The target was the bacterial head decoration protein: MQASKTMTIEVSEIVDGRHPALIIRKEAVKGKGQIVPGQILAIKDGKVLPYVKGDSTAGTAFGVATTPADTAQGKDDGVNVLVHGTCRAALVVTGSGVADQADLDALALRGVWAF

The starting binder was a nanobody, numbered sequentially along its chain: QVQLQESGGGLVQAGGSLRLSCAASERIFSRFSMGWFRQGPGKEREFAAAITYDDDSTYYADSVKGRFTISRDNDKNTVYLQMNSLKPDDTAVYYCAASPTPRVSWLRKSAYYFYWGQGTQVTVSS

In silico complex, binder last:
């Protein structure tokens, strides 16, 4: 089954196996554009949205997306999120590009460690 | 704010050539891989080519390999798609897109691109 194998490969590329991973599924806030795997996410009222460093609403890291989502109205926007465990730093991103050390430090404070 | 602006589309005879351009901001150009996608009449949008930001590795869909070349001009913050030996099946709207990942397996999929241009029409006549 190629579809299930493709999803497994994407998760294994993000998640680093040196610590057991906790991955949960969350709905995304609508109207926030494309979520990509590796993206740092914040949370608001039980729904995830793109992390934005320094923002009053989206400035606290919740976890890292392991699956993509289109947050447009009428789309299935569920996102699998690594909320505890280890991941590959080179694949962690924000809307500004590959995550910098400050972004990775923010994730570490939430129990998601990037190497 | 990030913006991508395509240009260079038009009408061309089969067997001819076109070069598409995509102007990007310096922030995109330094931190994002770039890709070209196309959507033909009645078809789904499909991957054509990508170039990674970190080492300029290039990747192509099988349908364009050997005919299309993606390249970058760092002085102009511009990505090019040189299209040679054009066929009527190459008729499509061509989209430039940007992704923060250097991972090639992700760059072939439109879901992994944050930013998109508005597209430029390429029409190949017999």
């Amino acid at each position: 089954m190629q579809a299930s194998k493709t999803m497994t490969i994407e998760v294994s590329e993000i998640v680093d196996g040196r610590h057991p991973a906790l991955i949960i599924r969350k709905e995304a806030v609508k109207g926030k554009g494309q979520i990509v795997p590796g993206q740092i996410l914040a949370i608001k009222d039980g729904k995830v949205l793109p992390y934005v460093k320094g923002d009053s609403t989206a400035g606290t890291a919740f976890g890292v997306a392991t699956t993509p989502a289109d947050t447009a109205q009428g789309k299935d926007d569920g996102v699998n999120v690594l909320v505890h465990g280890t991941c590959r730093a080179a694949l962690v991103v924000t809307g500004s590009g590959v995550a910098d050390q400050a972004d990775l430090d923010a994730l570490a404070l939430r129990g998601v460690w990037a190497f | 704010q990030v913006q991508l602006q395509e240009s260079g589309g038009g009408l061309v005879q089969a067997g001819g050539s076109l070069r598409l351009s995509c102007a990007a901001s310096e922030r995109i150009f330094s931190r994002f891989s770039m890709g070209w996608f196309r959507q033909g009449p009645g078809k789904e949008r499909e991957f054509a080519a990508a170039i990674t930001y970190d080492d300029d590795s290039t990747y192509y869909a099988d349908s364009v390999k050997g005919r299309f070349t993606i390249s970058r001009d760092n002085d102009k913050n511009t990505v090019y798609l040189q299209m040679n030996s054009l066929k009527p099946d190459d008729t499509a709207v061509y989209y430039c897109a940007a992704s923060p990942t250097p991972r090639v397996s992700w760059l072939r999929k439109s879901a992994y691109y944050f930013y998109w241009g508005q597209g430029t029409q390429v029409t190949v006549s017999s």

All structures and binding effects described here were computed, and none was measured.

When Y53L was made, the binder was predicted to bind the target better than the starting design. Tyr53, in CDR2, had rested against the target's Val98, whereas Leu53 kept no steady contact. Meanwhile, Pro102 in CDR3 gained a contact with the target's Leu91. The benefit may therefore have been indirect, with the smaller side chain letting CDR3 settle differently. This mutant became the baseline.

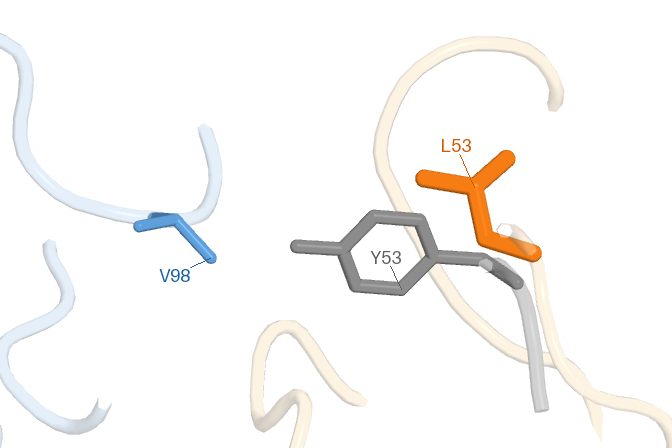
Y53L is shown near the target's Val98, with the old side chain in gray, the new one in orange and target residues in blue. Only one of the repeated predictions is pictured each time, with dashes for its possible hydrogen bonds; the description keeps to bonds found in a majority of the models.

Following P102T, the binder was expected to bind less tightly than the baseline. Pro102 had lain against the target's Leu91, and threonine made no lasting contact in its place. Proline offers a nonpolar ring and also restricts the backbone, so the mutation plausibly cost both a hydrophobic contact and some of the loop's shape. Proline was kept.

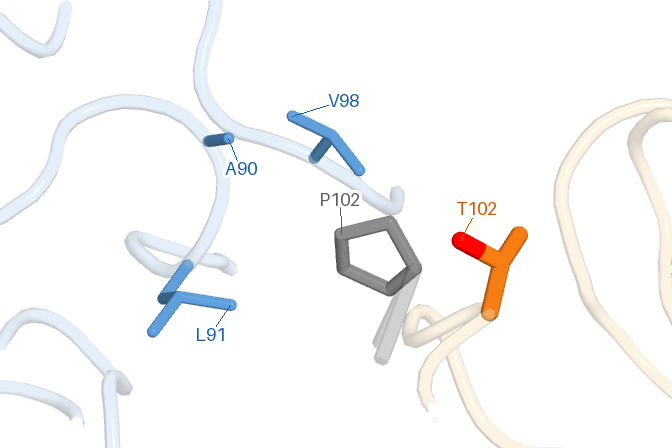
P102T is shown with target residues Ala90, Leu91 and Val98.

In comparison to the baseline, the binder carrying F114L showed a large gain in predicted affinity. Phe114, in CDR3, had touched the target's Val36, Gln39, Thr94 and Gly95. Leucine kept Val36 and Gly95, gave up Gln39 and Thr94, and reached Gln34. Since the contacts shifted more than they grew, the likely explanation was fit: a branched aliphatic side chain may have suited this surface better than a broad, flat ring. The baseline now became Y53L+F114L.

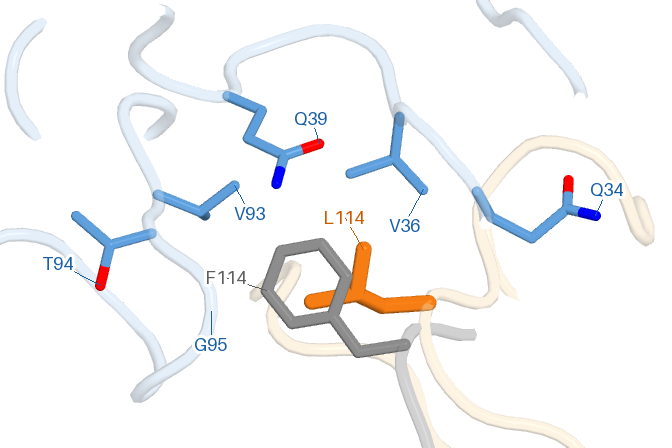
F114L is shown with target residues Gln34, Val36, Gln39, Val93, Thr94 and Gly95.

Against this baseline, the W106R mutant lost on predicted affinity. Trp106, in CDR3, had hydrogen-bonded to the target's Glu13 while fitting against Glu13, Ile14 and Leu91. Arginine formed a salt bridge with Glu13 but supplied none of that packing. The binder's Arg103 also let go of Leu91, and its Leu114 of Gln34. An indole combines a hydrogen-bond donor with a wide nonpolar face, and a charge pair apparently could not replace that combination. Tryptophan stayed.

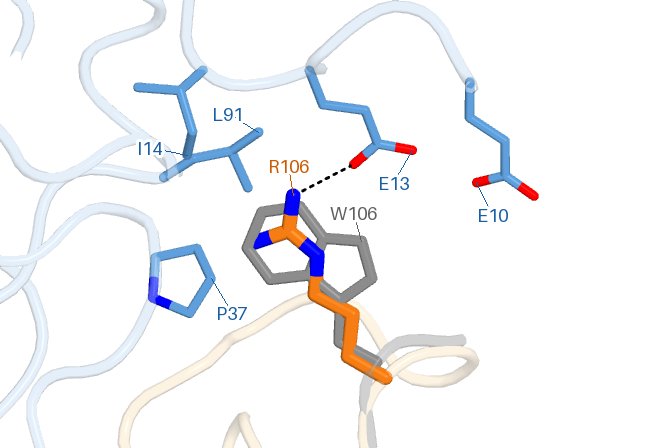
W106R is shown with target residues Glu10, Glu13, Ile14, Pro37 and Leu91.

With T101L in CDR3, the binder was predicted to bind worse. Thr101 had only grazed the target's Val93, while leucine nestled against both Val36 and Val93. Elsewhere, the binder's Arg31 gained a hydrogen bond to the Val98 backbone, the backbone of its Ala111 bonded to Gln34, and its Tyr112 reached Pro68. However, Pro102 lost the target's Val98, and Leu114 lost Gln34 and Gly95. The larger side chain seemed to have made its own contacts at the expense of more valuable ones nearby, and it was not adopted.

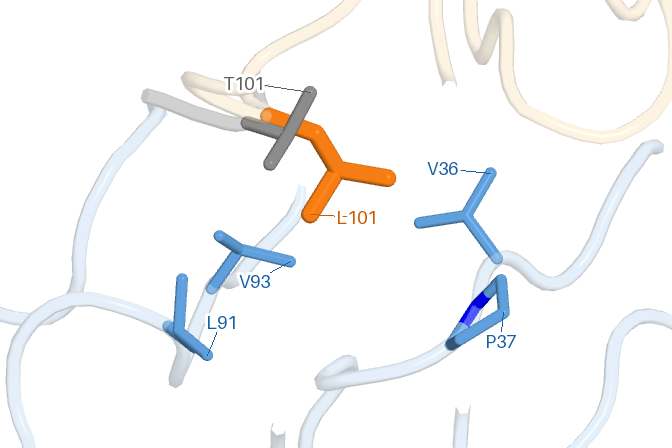
T101L is shown with target residues Val36, Pro37, Leu91 and Val93.

Following P100T, the modelled binding was far weaker. Pro100, in CDR3, had sat against the target's Val93 and Gly97. Threonine preserved both contacts and added a hydrogen bond to the Thr94 backbone, although the binder's Leu114 slipped off Gln34. These small changes hardly accounted for so large a drop, which may instead have reflected the loss of proline's constraint on the loop. The baseline stood.

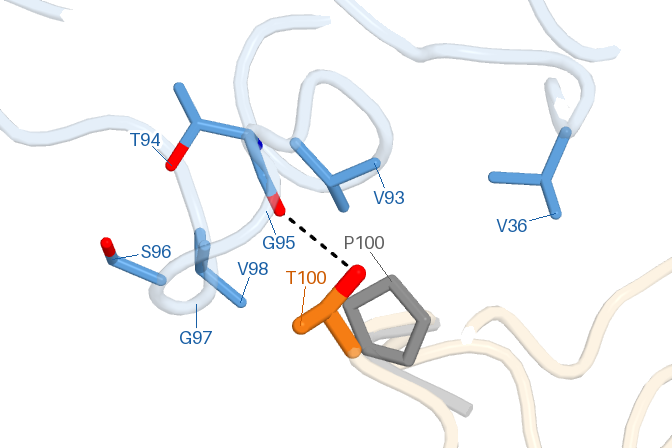
P100T is shown with target residues Val36, Val93 and Thr94 through Val98.

Relative to the baseline, the binder carrying P100V showed a large loss of predicted affinity. Valine also touched the target's Val93 and Gly97, but the binder's Phe32 lost its contact with Gly97. A polar and a nonpolar replacement of similar size had now fared alike, so polarity was unlikely to be the problem. Both results pointed to the backbone geometry imposed by proline, which was retained.

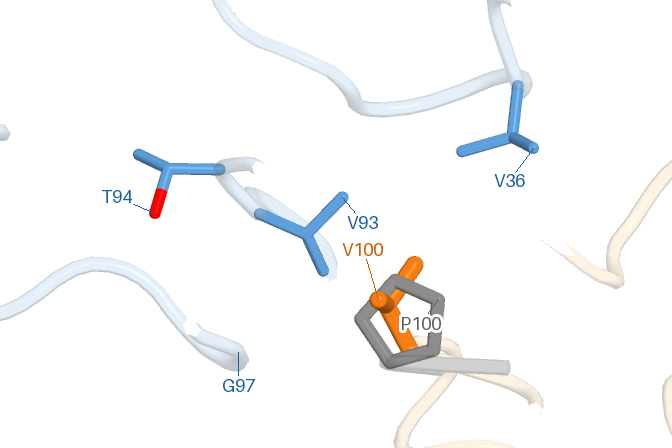
P100V is shown with target residues Val36, Val93, Thr94 and Gly97.

Set against the baseline, the R27Q mutant roughly tied on computed affinity. Neither arginine nor glutamine at this CDR1 position held a steady contact with the target, which probably explained why removing the positive charge mattered so little. With no clear gain, the mutation was not carried forward.

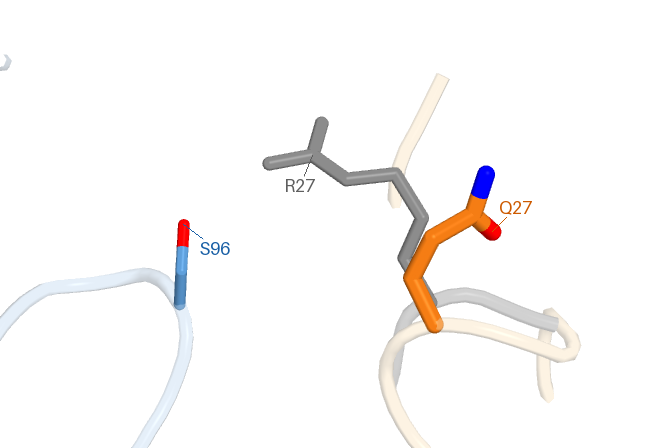
R27Q is shown near the target's Ser96.

When R103W was made, the binder was expected to bind worse. In the baseline, Arg103 of CDR3 formed a salt bridge with the target's Glu13 and also leaned on Leu91. Tryptophan maintained the Leu91 contact but could not pair with the acidic side chain. A new hydrogen bond from the binder's Arg27 to the Gly95 backbone evidently did not make up the difference, and Arg103 remained.

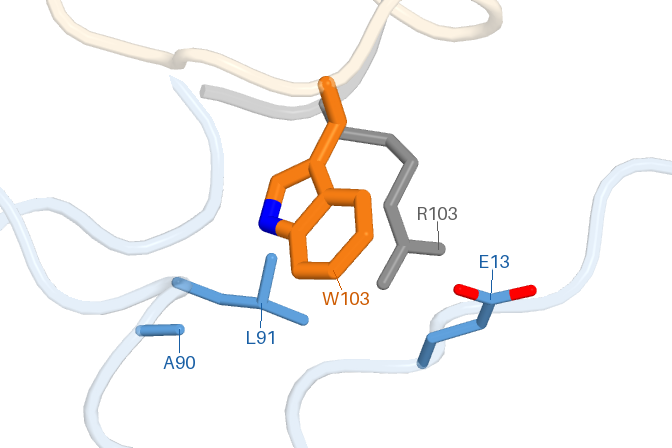
R103W is shown with target residues Glu13, Ala90 and Leu91.

Following A111R, the binder was predicted to bind about as tightly as the baseline. Alanine and arginine at this CDR3 position both touched the target's Pro68, and the added charge found no partner. The position seemed to have room for a long side chain without rewarding it, so alanine was left in place.

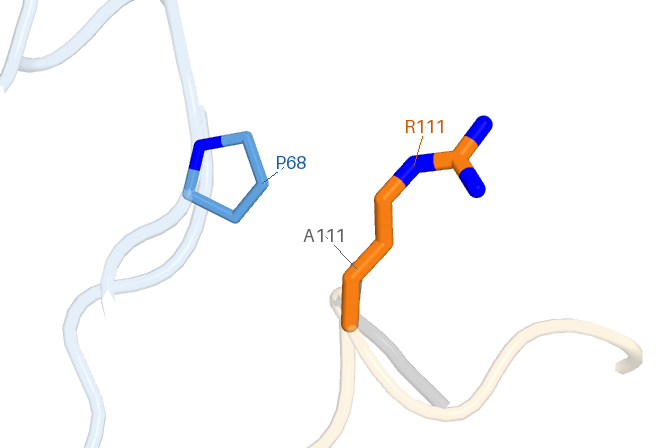
A111R is shown with the target's Pro68.

Compared with the baseline, the binder carrying F32Y suffered a large loss of predicted affinity. Phe32, in CDR1, had lain against the target's Ser96 and Gly97. Tyrosine gave up that packing and hydrogen-bonded to the Gly95 backbone. The binder's Arg27 also bonded to Gly95, while Leu114 lost contact with it. Glycine leaves the backbone exposed for a flat ring to rest on, and accommodating the extra hydroxyl may have pulled the ring out of that position. The mutation was dropped.

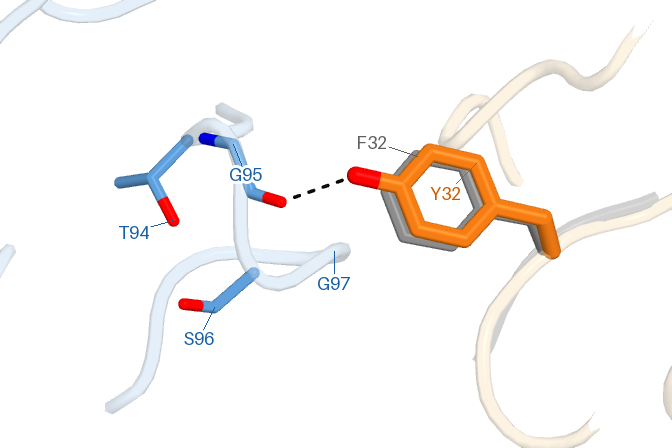
F32Y is shown with target residues Thr94, Gly95, Ser96 and Gly97.

Against the baseline, the Y113R mutant lost heavily on predicted affinity. Tyr113, in CDR3, had only brushed the target's Gln34 and Val36, yet with arginine the complex could not be modelled reliably, so no new contacts could be read. Such light contact did not explain the result. The tyrosine may have supported the fold of CDR3, or a charge may have been unwelcome near Val36. Tyrosine was kept.

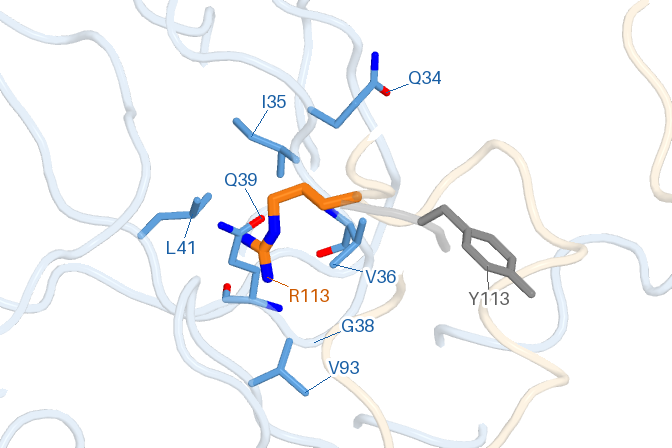
Y113R is shown laid onto the baseline's pose, with target residues Gln34, Ile35, Val36, Gly38, Gln39, Leu41 and Val93.

With R103I, the binder was predicted to bind worse. Like tryptophan before it, isoleucine kept the contact with the target's Leu91 and forfeited the salt bridge to Glu13. The shared outcome suggested that hydrophobic contact alone, aromatic or aliphatic, was not enough here. Arginine could serve both neighbours, through its hydrocarbon stem and its charged tip, and it stayed.

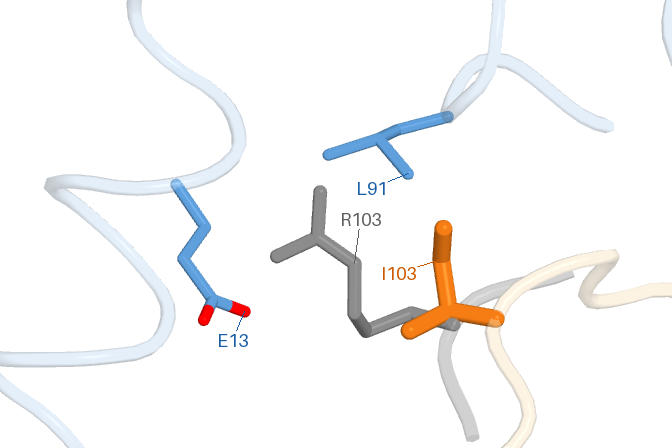
R103I is shown with target residues Glu13 and Leu91.

Following F32T, the binder was expected to bind far less tightly. Threonine lost the phenylalanine's contacts with the target's Ser96 and Gly97 and made no stable ones of its own, probably because it was too short. Both replacements tried here had given up the same packing, which supported the idea that a plain aromatic ring was the best match. The baseline was unchanged.

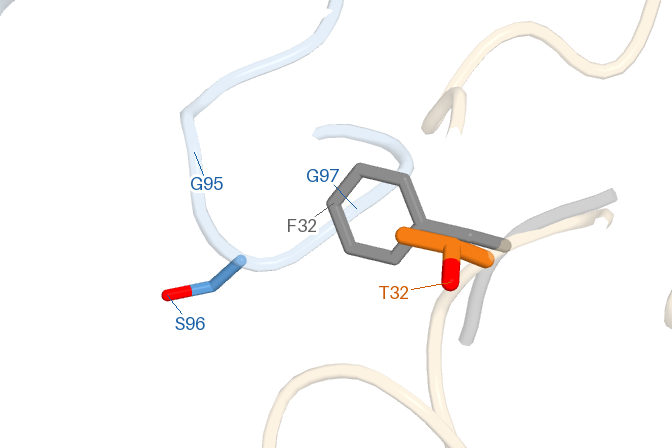
F32T is shown with target residues Gly95, Ser96 and Gly97.

In comparison to the baseline, the binder carrying Y112L showed a loss of computed affinity. Tyr112, in CDR3, had hydrogen-bonded to the target's Glu10 and rested against both Glu10 and Pro37. Leucine held on to Pro37 alone. Being shorter and lacking a hydroxyl, it presumably could not engage the glutamate, and it was not taken forward.

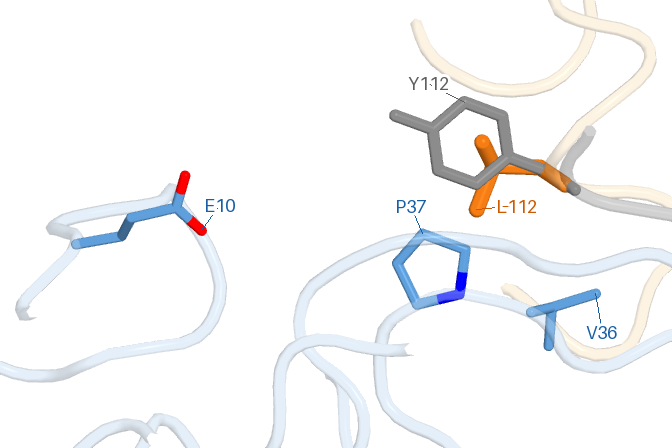
Y112L is shown with target residues Glu10, Val36 and Pro37.

Against the baseline, the L114A mutant lost on predicted affinity. Leu114 had fitted against the target's Gln34, Val36 and Gly95, whereas alanine only skimmed Gln34 and Val36. Together with F114L, this suggested a preferred size and shape: phenylalanine fitted less well, and a methyl group left too much space unfilled. Leucine was retained.

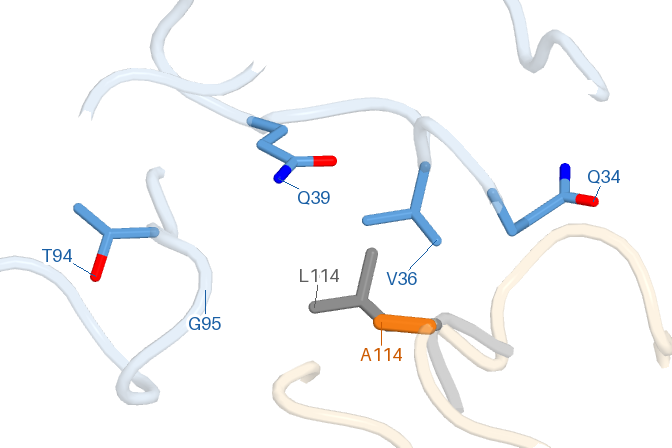
L114A is shown with target residues Gln34, Val36, Gln39, Thr94 and Gly95.

The best design overall was Y53L+F114L, which had a confidently modelled interface and was predicted to bind far better than the starting nanobody: QVQLQESGGGLVQAGGSLRLSCAASERIFSRFSMGWFRQGPGKEREFAAAITLDDDSTYYADSVKGRFTISRDNDKNTVYLQMNSLKPDDTAVYYCAASPTPRVSWLRKSAYYLYWGQGTQVTVSS

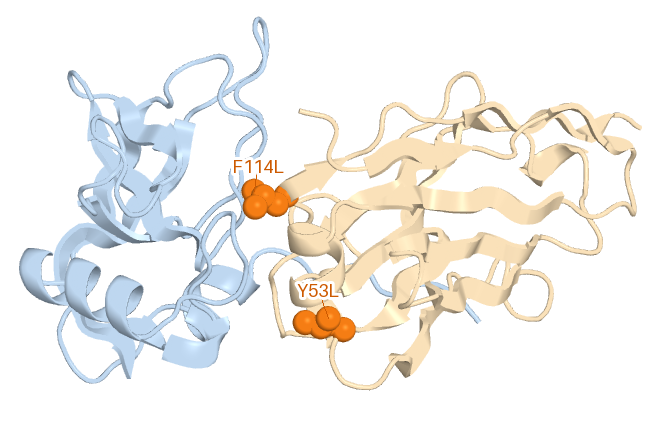
The final complex is shown with the target in pale blue, the binder in pale orange and the mutated side chains, Leu53 and Leu114, as orange spheres.

Overall, the predictions favored an interface carried mainly by CDR3, with help from CDR1. At the target's Glu10 and Glu13, they favored side chains that combined a polar bond with nonpolar packing: Tyr112 across Glu10 and Pro37, Trp106 across Glu13, Ile14 and Leu91, and Arg103 between Glu13 and Leu91. Along the target's Val93 to Val98 stretch, they favored prolines at binder positions 100 and 102 and an unsubstituted phenyl ring at 32. Tyr115 also hydrogen-bonded to the target's Gly95 backbone, though it was never varied. The surface formed by Gln34, Val36 and Gly95 was best served by a medium-sized aliphatic side chain at binder position 114, and leucine was preferred to tyrosine at 53 despite making no steady contact.

The predictions argued against replacing either proline, enlarging Thr101 to leucine, putting arginine in place of Tyr113, or trading good packing for a new hydrogen bond or salt bridge. Binder positions 27 and 111 tolerated the changes tried but gained nothing from them.